# A nanobody against cytochrome c, mutation by mutation

The starting design was a 126-residue nanobody seated against a largely helical face of cytochrome c from Pseudomonadota. All structures were modeled, so read every binding effect as a prediction, not a measurement.

Target: MALGALAAQALSSQAHADPAAGRKLVEEVCQQCHGLDGLALEADAPNLAGQNRSYLARQLWAFRAGERQDPKMSPSAVGLSDQDIIDVAEWYSSIDIAVKSPQ

Starting nanobody: QVQLVESGGGLVQAGGSLRLSCAASGRTDRIRVMGWFRQAPGKEREIVGAINSGGTGTYYADSVRGRVTISRDYAQNTVYLQMNSLKPEDTAVYYCAAGISFSGLFGGGGGSEVYWGQGTQVTVSS

Predicted complex (target, then binder):
Amino acid sequence: MALGALAAQALSSQAHADPAAGRKLVEEVCQQCHGLDGLALEADAPNLAGQNRSYLARQLWAFRAGERQDPKMSPSAVGLSDQDIIDVAEWYSSIDIAVKSPQ
Amino acid sequence: QVQLVESGGGLVQAGGSLRLSCAASGRTDRIRVMGWFRQAPGKEREIVGAINSGGTGTYYADSVRGRVTISRDYAQNTVYLQMNSLKPEDTAVYYCAAGISFSGLFGGGGGSEVYWGQGTQVTVSS
Repeated sequence: MALGALAAQALSSQAHADPAAGRKLVEEVCQQCHGLDGLALEADAPNLAGQNRSYLARQLWAFRAGERQDPKMSPSAVGLSDQDIIDVAEWYSSIDIAVKSPQ
Repeated sequence: QVQLVESGGGLVQAGGSLRLSCAASGRTDRIRVMGWFRQAPGKEREIVGAINSGGTGTYYADSVRGRVTISRDYAQNTVYLQMNSLKPEDTAVYYCAAGISFSGLFGGGGGSEVYWGQGTQVTVSS
């Protein structure tokens, strides 16, 4: 049991999302524009609640790499590590949303 | 607390080059991004560029893209801004900045703390 748990922790720590770390990072870095709940607080920021995890991660990687450019998001993403990106994407993508279809 | 000290500013003719340095000291273990901002007289402070602590990412503003390069010396906690093909429009006070993220500077207020240097004057004559 202990050996298996240690091996699982080592393997998962490279790709494992950490919800507590994600929430803390969102509070420090993201929420001013996107909200903690992923409901944007700035007119030119998109809502992030419930967006696909891989899409969010790819966009953050793209901003950091300069492949996607925005005068606010590009400089904001440059300081995020790979693990930070995984954790933030998990936080926003795990938010449950309910959809009401238009009439 | 983090202290940032810029150097390398000065007067240079248009078309010339200048290299700015920014040395960080103090509690730098939590710094994830360092970068350069500038403020010309009568204008808002604007980002010039940024580099992450891992060296895997850089950002350059459109107004300077292709003319500047940011680099880091991780052993010395020093960031450099190499500026080439300088124009009179590049005349400004250049500030070094460091923190976990610059995101709070671009909207909403709040966010993680950003540390600033005192600034170094760059003047580009025609």

Numbering runs sequentially along each chain, with no antibody scheme. In CDR1, R30 and R32 formed salt bridges with target E28 and D84. Binder V33, I47, N52 and Y59 covered the target's S74 to V78 stretch, while CDR3 reached target V29, K72 and S76. Each step mutated the incumbent, the best design up to that point.

## Around the rim of the site

Step 1 combined R32->G in CDR1, A50->P in CDR2, and G111->A and S112->V in CDR3. Under these mutations, the predicted interface became far weaker. No reliable pose emerged. Glycine could not replace R32's salt bridge to target D84, and proline may have strained the backbone, but the causes were inseparable.

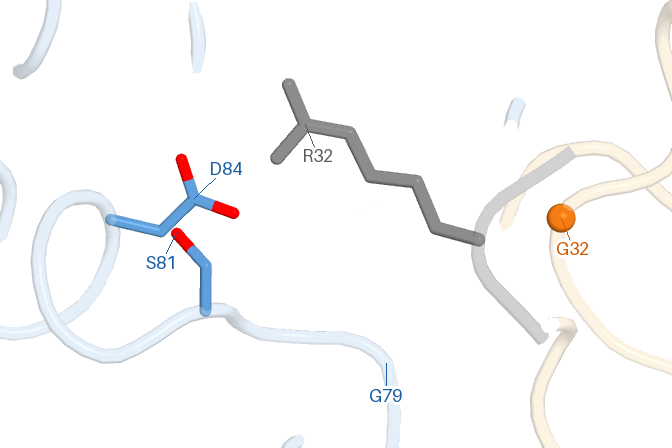
R32->G near target G79, S81 and D84, with the old side chain gray, the new one orange and target residues blue. Each close-up shows one of several predicted models, with close polar atoms joined by dashes; only those that persist from model to model count as bonds in the text.

Step 2, with N52->D and Y59->K in CDR2 plus S103->T and G108->L in CDR3, was a much weaker predicted hit than the incumbent. Its placement was uncertain. N52 and S103 had hydrogen-bonded to the target backbone at V78 and V29, Y59 had rested on target S74 and P75, and G108 had bonded to target E42, so several supports changed at once.

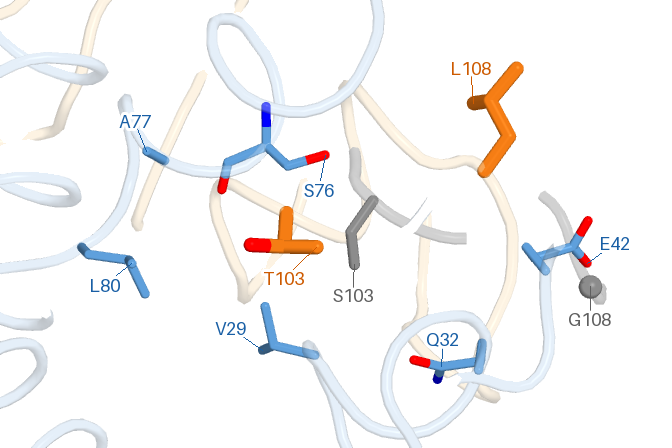
S103->T and G108->L, laid onto the earlier pose, near target V29, Q32, E42 and S76.

Step 3 built R32->K, Y59->Q, G107->N (CDR3) and S112->R into the incumbent. It was the weaker predicted binder by far. It found no dependable pose. Lysine kept the charge facing target D84, but glutamine gave up the ring against target P75, one possible cause among several.

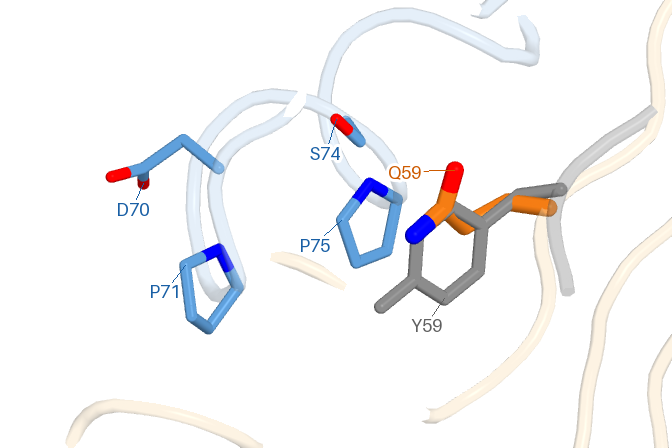
Y59->Q beside target D70, P71, S74 and P75.

Step 4 paired G57->F in CDR2 with F102->L in CDR3. All told, this variant was predicted to bind more weakly. F57 settled against target R64, and L102, like the phenylalanine, only grazed target P75. Losses elsewhere may have outweighed the gain: R30's salt bridge, N52's hydrogen bond and S103's packing on target V29.

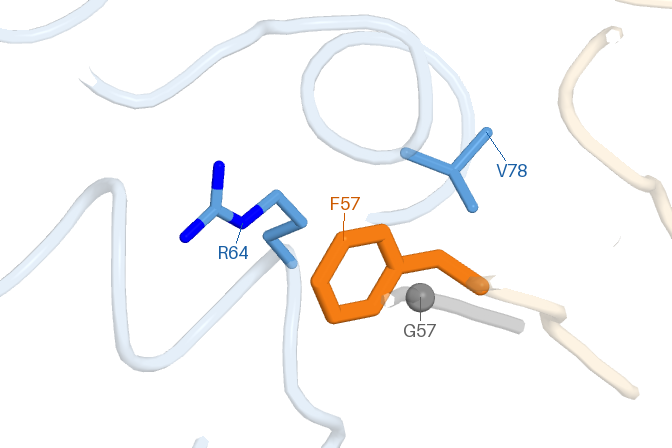
G57->F beside target R64 and V78.

Step 5 tried R30->H and, in CDR3, G109->S. The predicted interface became neither stronger nor weaker. H30 lost the salt bridge to target E28, while position 109 still only brushed target Q32. That salt bridge therefore looked dispensable.

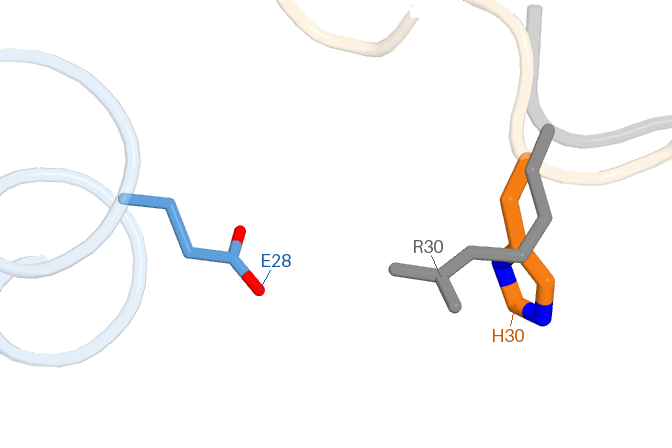
R30->H near target E28.

Step 6, with R30->H and the CDR3 mutation F106->Y, gave a weaker predicted hit. Y106 stayed on target K72 but left P75, and G108 lost its bond to target E42. Since H30 had been tolerated in step 5, the added hydroxyl was the likelier culprit, perhaps by displacing the ring.

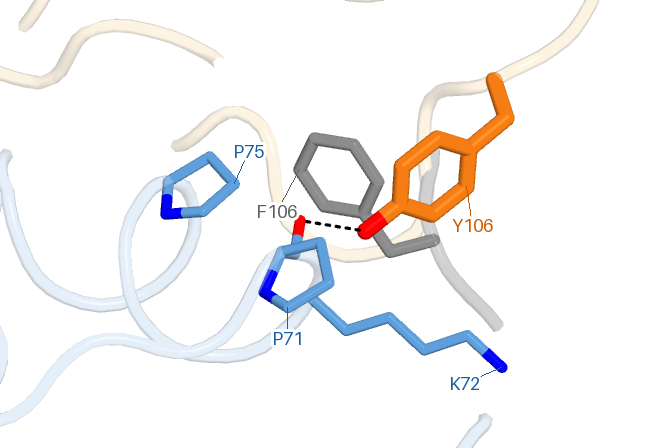
F106->Y near target P71, K72 and P75, with the old binder laid onto the new pose.

## CDR2 and the glycine-rich stretch of CDR3

Step 7 put N52->V and G110->Q into the incumbent and produced a far weaker predicted binder. It could not be placed reliably. Valine had no way to repeat N52's hydrogen bond to target V78, though glutamine could also have disturbed the loop near target Q32.

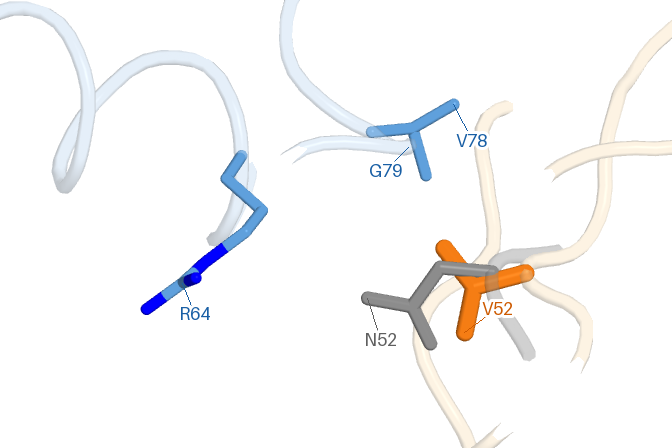
N52->V near target R64, V78 and G79.

Step 8 made S101->N and G110->T, both in CDR3. Overall, the variant was predicted to bind more strongly, and it became the incumbent. Where G110 had hardly touched the target, T110 hydrogen-bonded to the backbone at E27 and E28. G108 traded target E42 for backbone bonds along C30 to Q32. This main-chain pairing plausibly outweighed the loss of S101's contacts with target V29 and S76, R30's salt bridge and F106's contact with target K72.

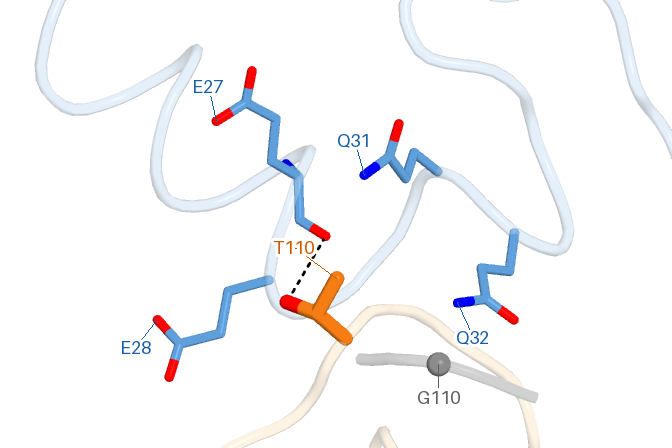
G110->T beside target E27, E28, Q31 and Q32.

Step 9 introduced V33->Y in CDR1 and Y59->F. The predicted interface became much weaker. No trustworthy pose remained. Phenylalanine kept the ring that had covered target S74 and P75, so crowding by Y33 near target V78 and G79 was a reasonable suspect, although the missing hydroxyl could have mattered.

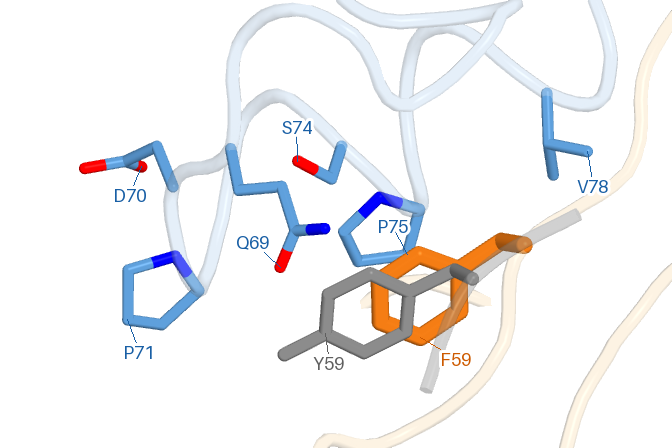
Y59->F near target P71, S74, P75 and V78.

Step 10, with V33->D and G108->L, was a far weaker predicted hit. Its pose was unresolved. Aspartate put a charge beside the target's nonpolar V78, and leucine added bulk where glycine had lain against the target backbone. Either could have been responsible.

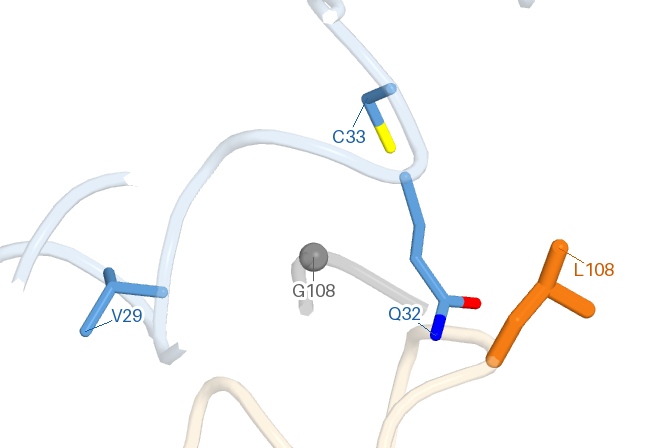
G108->L, laid onto the earlier pose, near target V29, Q32 and C33.

## Contacts around target E28 and V78

Step 11 added I51->V in CDR2 and I100->R in CDR3. The variant was the stronger predicted binder and took over as incumbent. Position 51 still only skimmed target V78. Position 100 went from grazing target G79 to a salt bridge with target E28, making arginine the likelier contributor on this acidic surface.

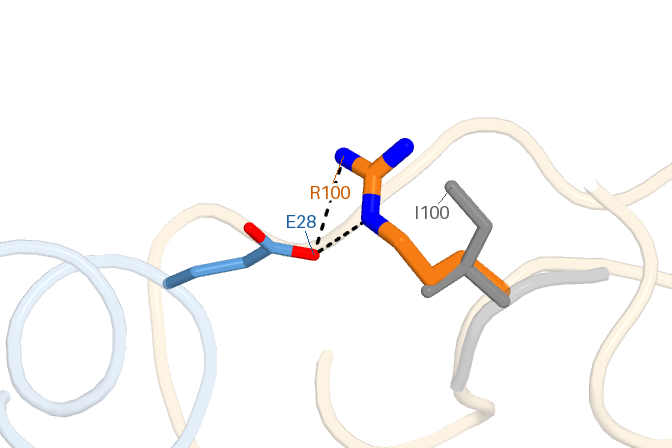
I100->R with target E28.

Step 12 combined F102->L and G111->S. On balance, it was predicted to bind more weakly. L102 remained marginal at target P75, and S111 lost glycine's backbone bond to target E28, perhaps because a side chain altered the loop's shape. New packing of V33 on target G79 evidently did not compensate.

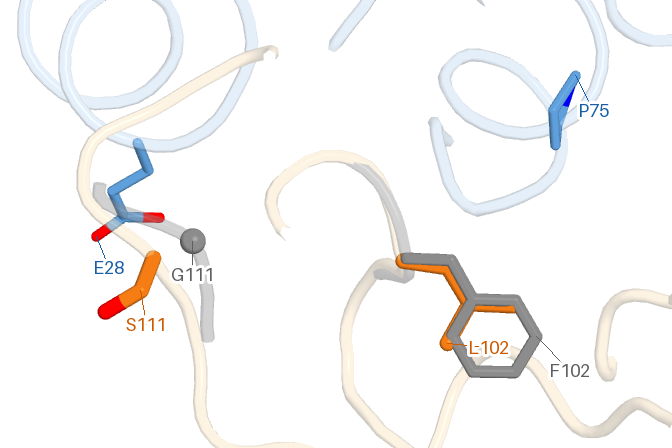
G111->S and F102->L near target E28 and P75.

Step 13 made G57->W and T58->I in CDR2, with F106->I and G111->W in CDR3. The predicted interface became far weaker. The binder had no convincing placement. T58 and G111 had paired with the target backbone at R64 and E28, and F106 had covered target P75. Swapping glycines for tryptophans may have obstructed such close approaches.

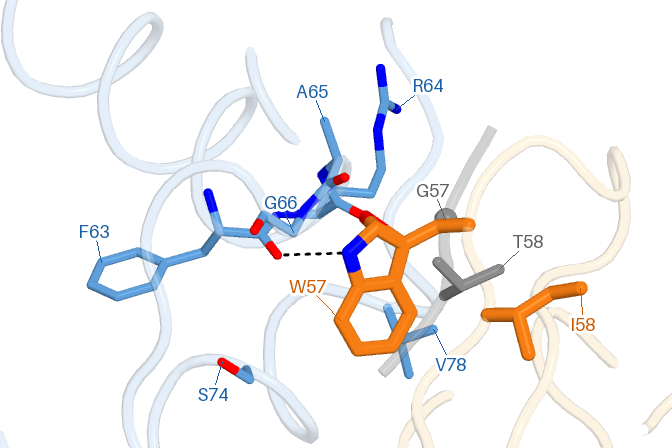
G57->W and T58->I near target F63, R64, A65 and V78.

Step 14, with V33->M and N101->W, was a weaker predicted hit. M33 extended its packing from target V78 to G79. W101 kept a hydrogen bond to target E28 and added packing on L25, V29, G79 and L80. These richer contacts did not explain the decline.

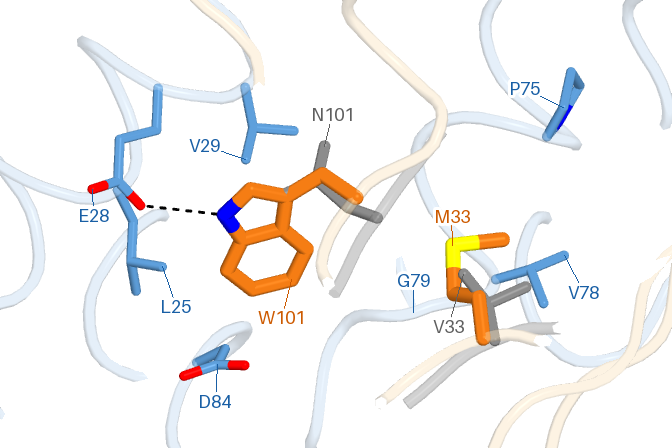
N101->W and V33->M among target L25, E28, V29, V78 and G79.

Step 15 placed T56->G (CDR2) and S103->T in the incumbent, giving a much weaker predicted binder. Position 56 stayed peripheral, near target R64 and A65. T103 still packed on target V29 and S76 but lost serine's hydrogen bond to the E28 backbone, and T110 lost a bond to target E27. The extra methyl may have misaligned CDR3, though G56 could have contributed.

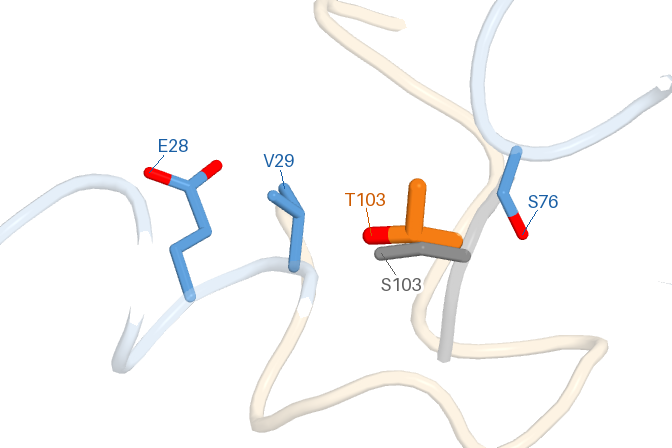
S103->T beside target E28, V29 and S76.

Step 16 brought together G57->F, N101->G, F102->L and S112->G. All told, the variant was predicted to bind more strongly and replaced the incumbent. The pose shifted. F57 now lay on target R64 and V78, L102 packed on P75 with a backbone bond to S76, and framework I47 met target P71 and P75.

The costs included N101's bond to target E28, R32's salt bridge and N52's contacts, while R30 moved near the like-charged target K24. G112 only brushed target Q32. Since F57 and L102 had fared worse in step 4, their value seemed to depend on context, possibly on the new glycines letting CDR3 reseat.

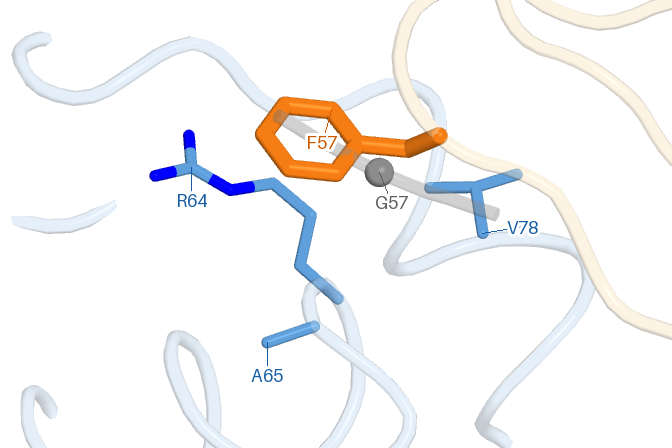
G57->F beside target R64, A65 and V78.

## The resulting complex

Step 16 gave the best design overall, with a confidently modeled interface and far better predicted binding than the start. It carried I51->V, G57->F, I100->R, S101->G, F102->L, G110->T and S112->G.

Final nanobody: QVQLVESGGGLVQAGGSLRLSCAASGRTDRIRVMGWFRQAPGKEREIVGAVNSGGTFTYYADSVRGRVTISRDYAQNTVYLQMNSLKPEDTAVYYCAAGRGLSGLFGGGTGGEVYWGQGTQVTVSS

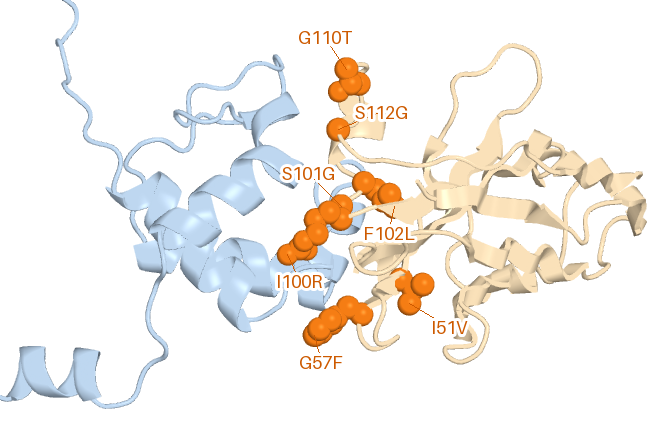
The final complex, with the target pale blue, the binder pale orange and side chains that differ from the start as orange spheres.

## What this target wants

The predictions favored nonpolar and aromatic cover over target P71, P75 and V78, supplied by binder V33, I47, A50, F57, Y59 and L102. They also favored arginine at 100, which ended up lying on target L25 and V29 and pairing with D84. A small serine at 103 suited hydrogen bonding to target V29 and S76, and framework R65 added a bond to target Q69.

Variants with bulk at binder 108 or 111, threonine at 103, or replacements at 33 or 59 all fared worse, though always alongside other mutations. Those changes are best avoided, as is assuming that more contact means better predicted binding. Like charges remained between binder R30 and target K24 and between binder E113 and target E28, and relieving them in this pose went untested.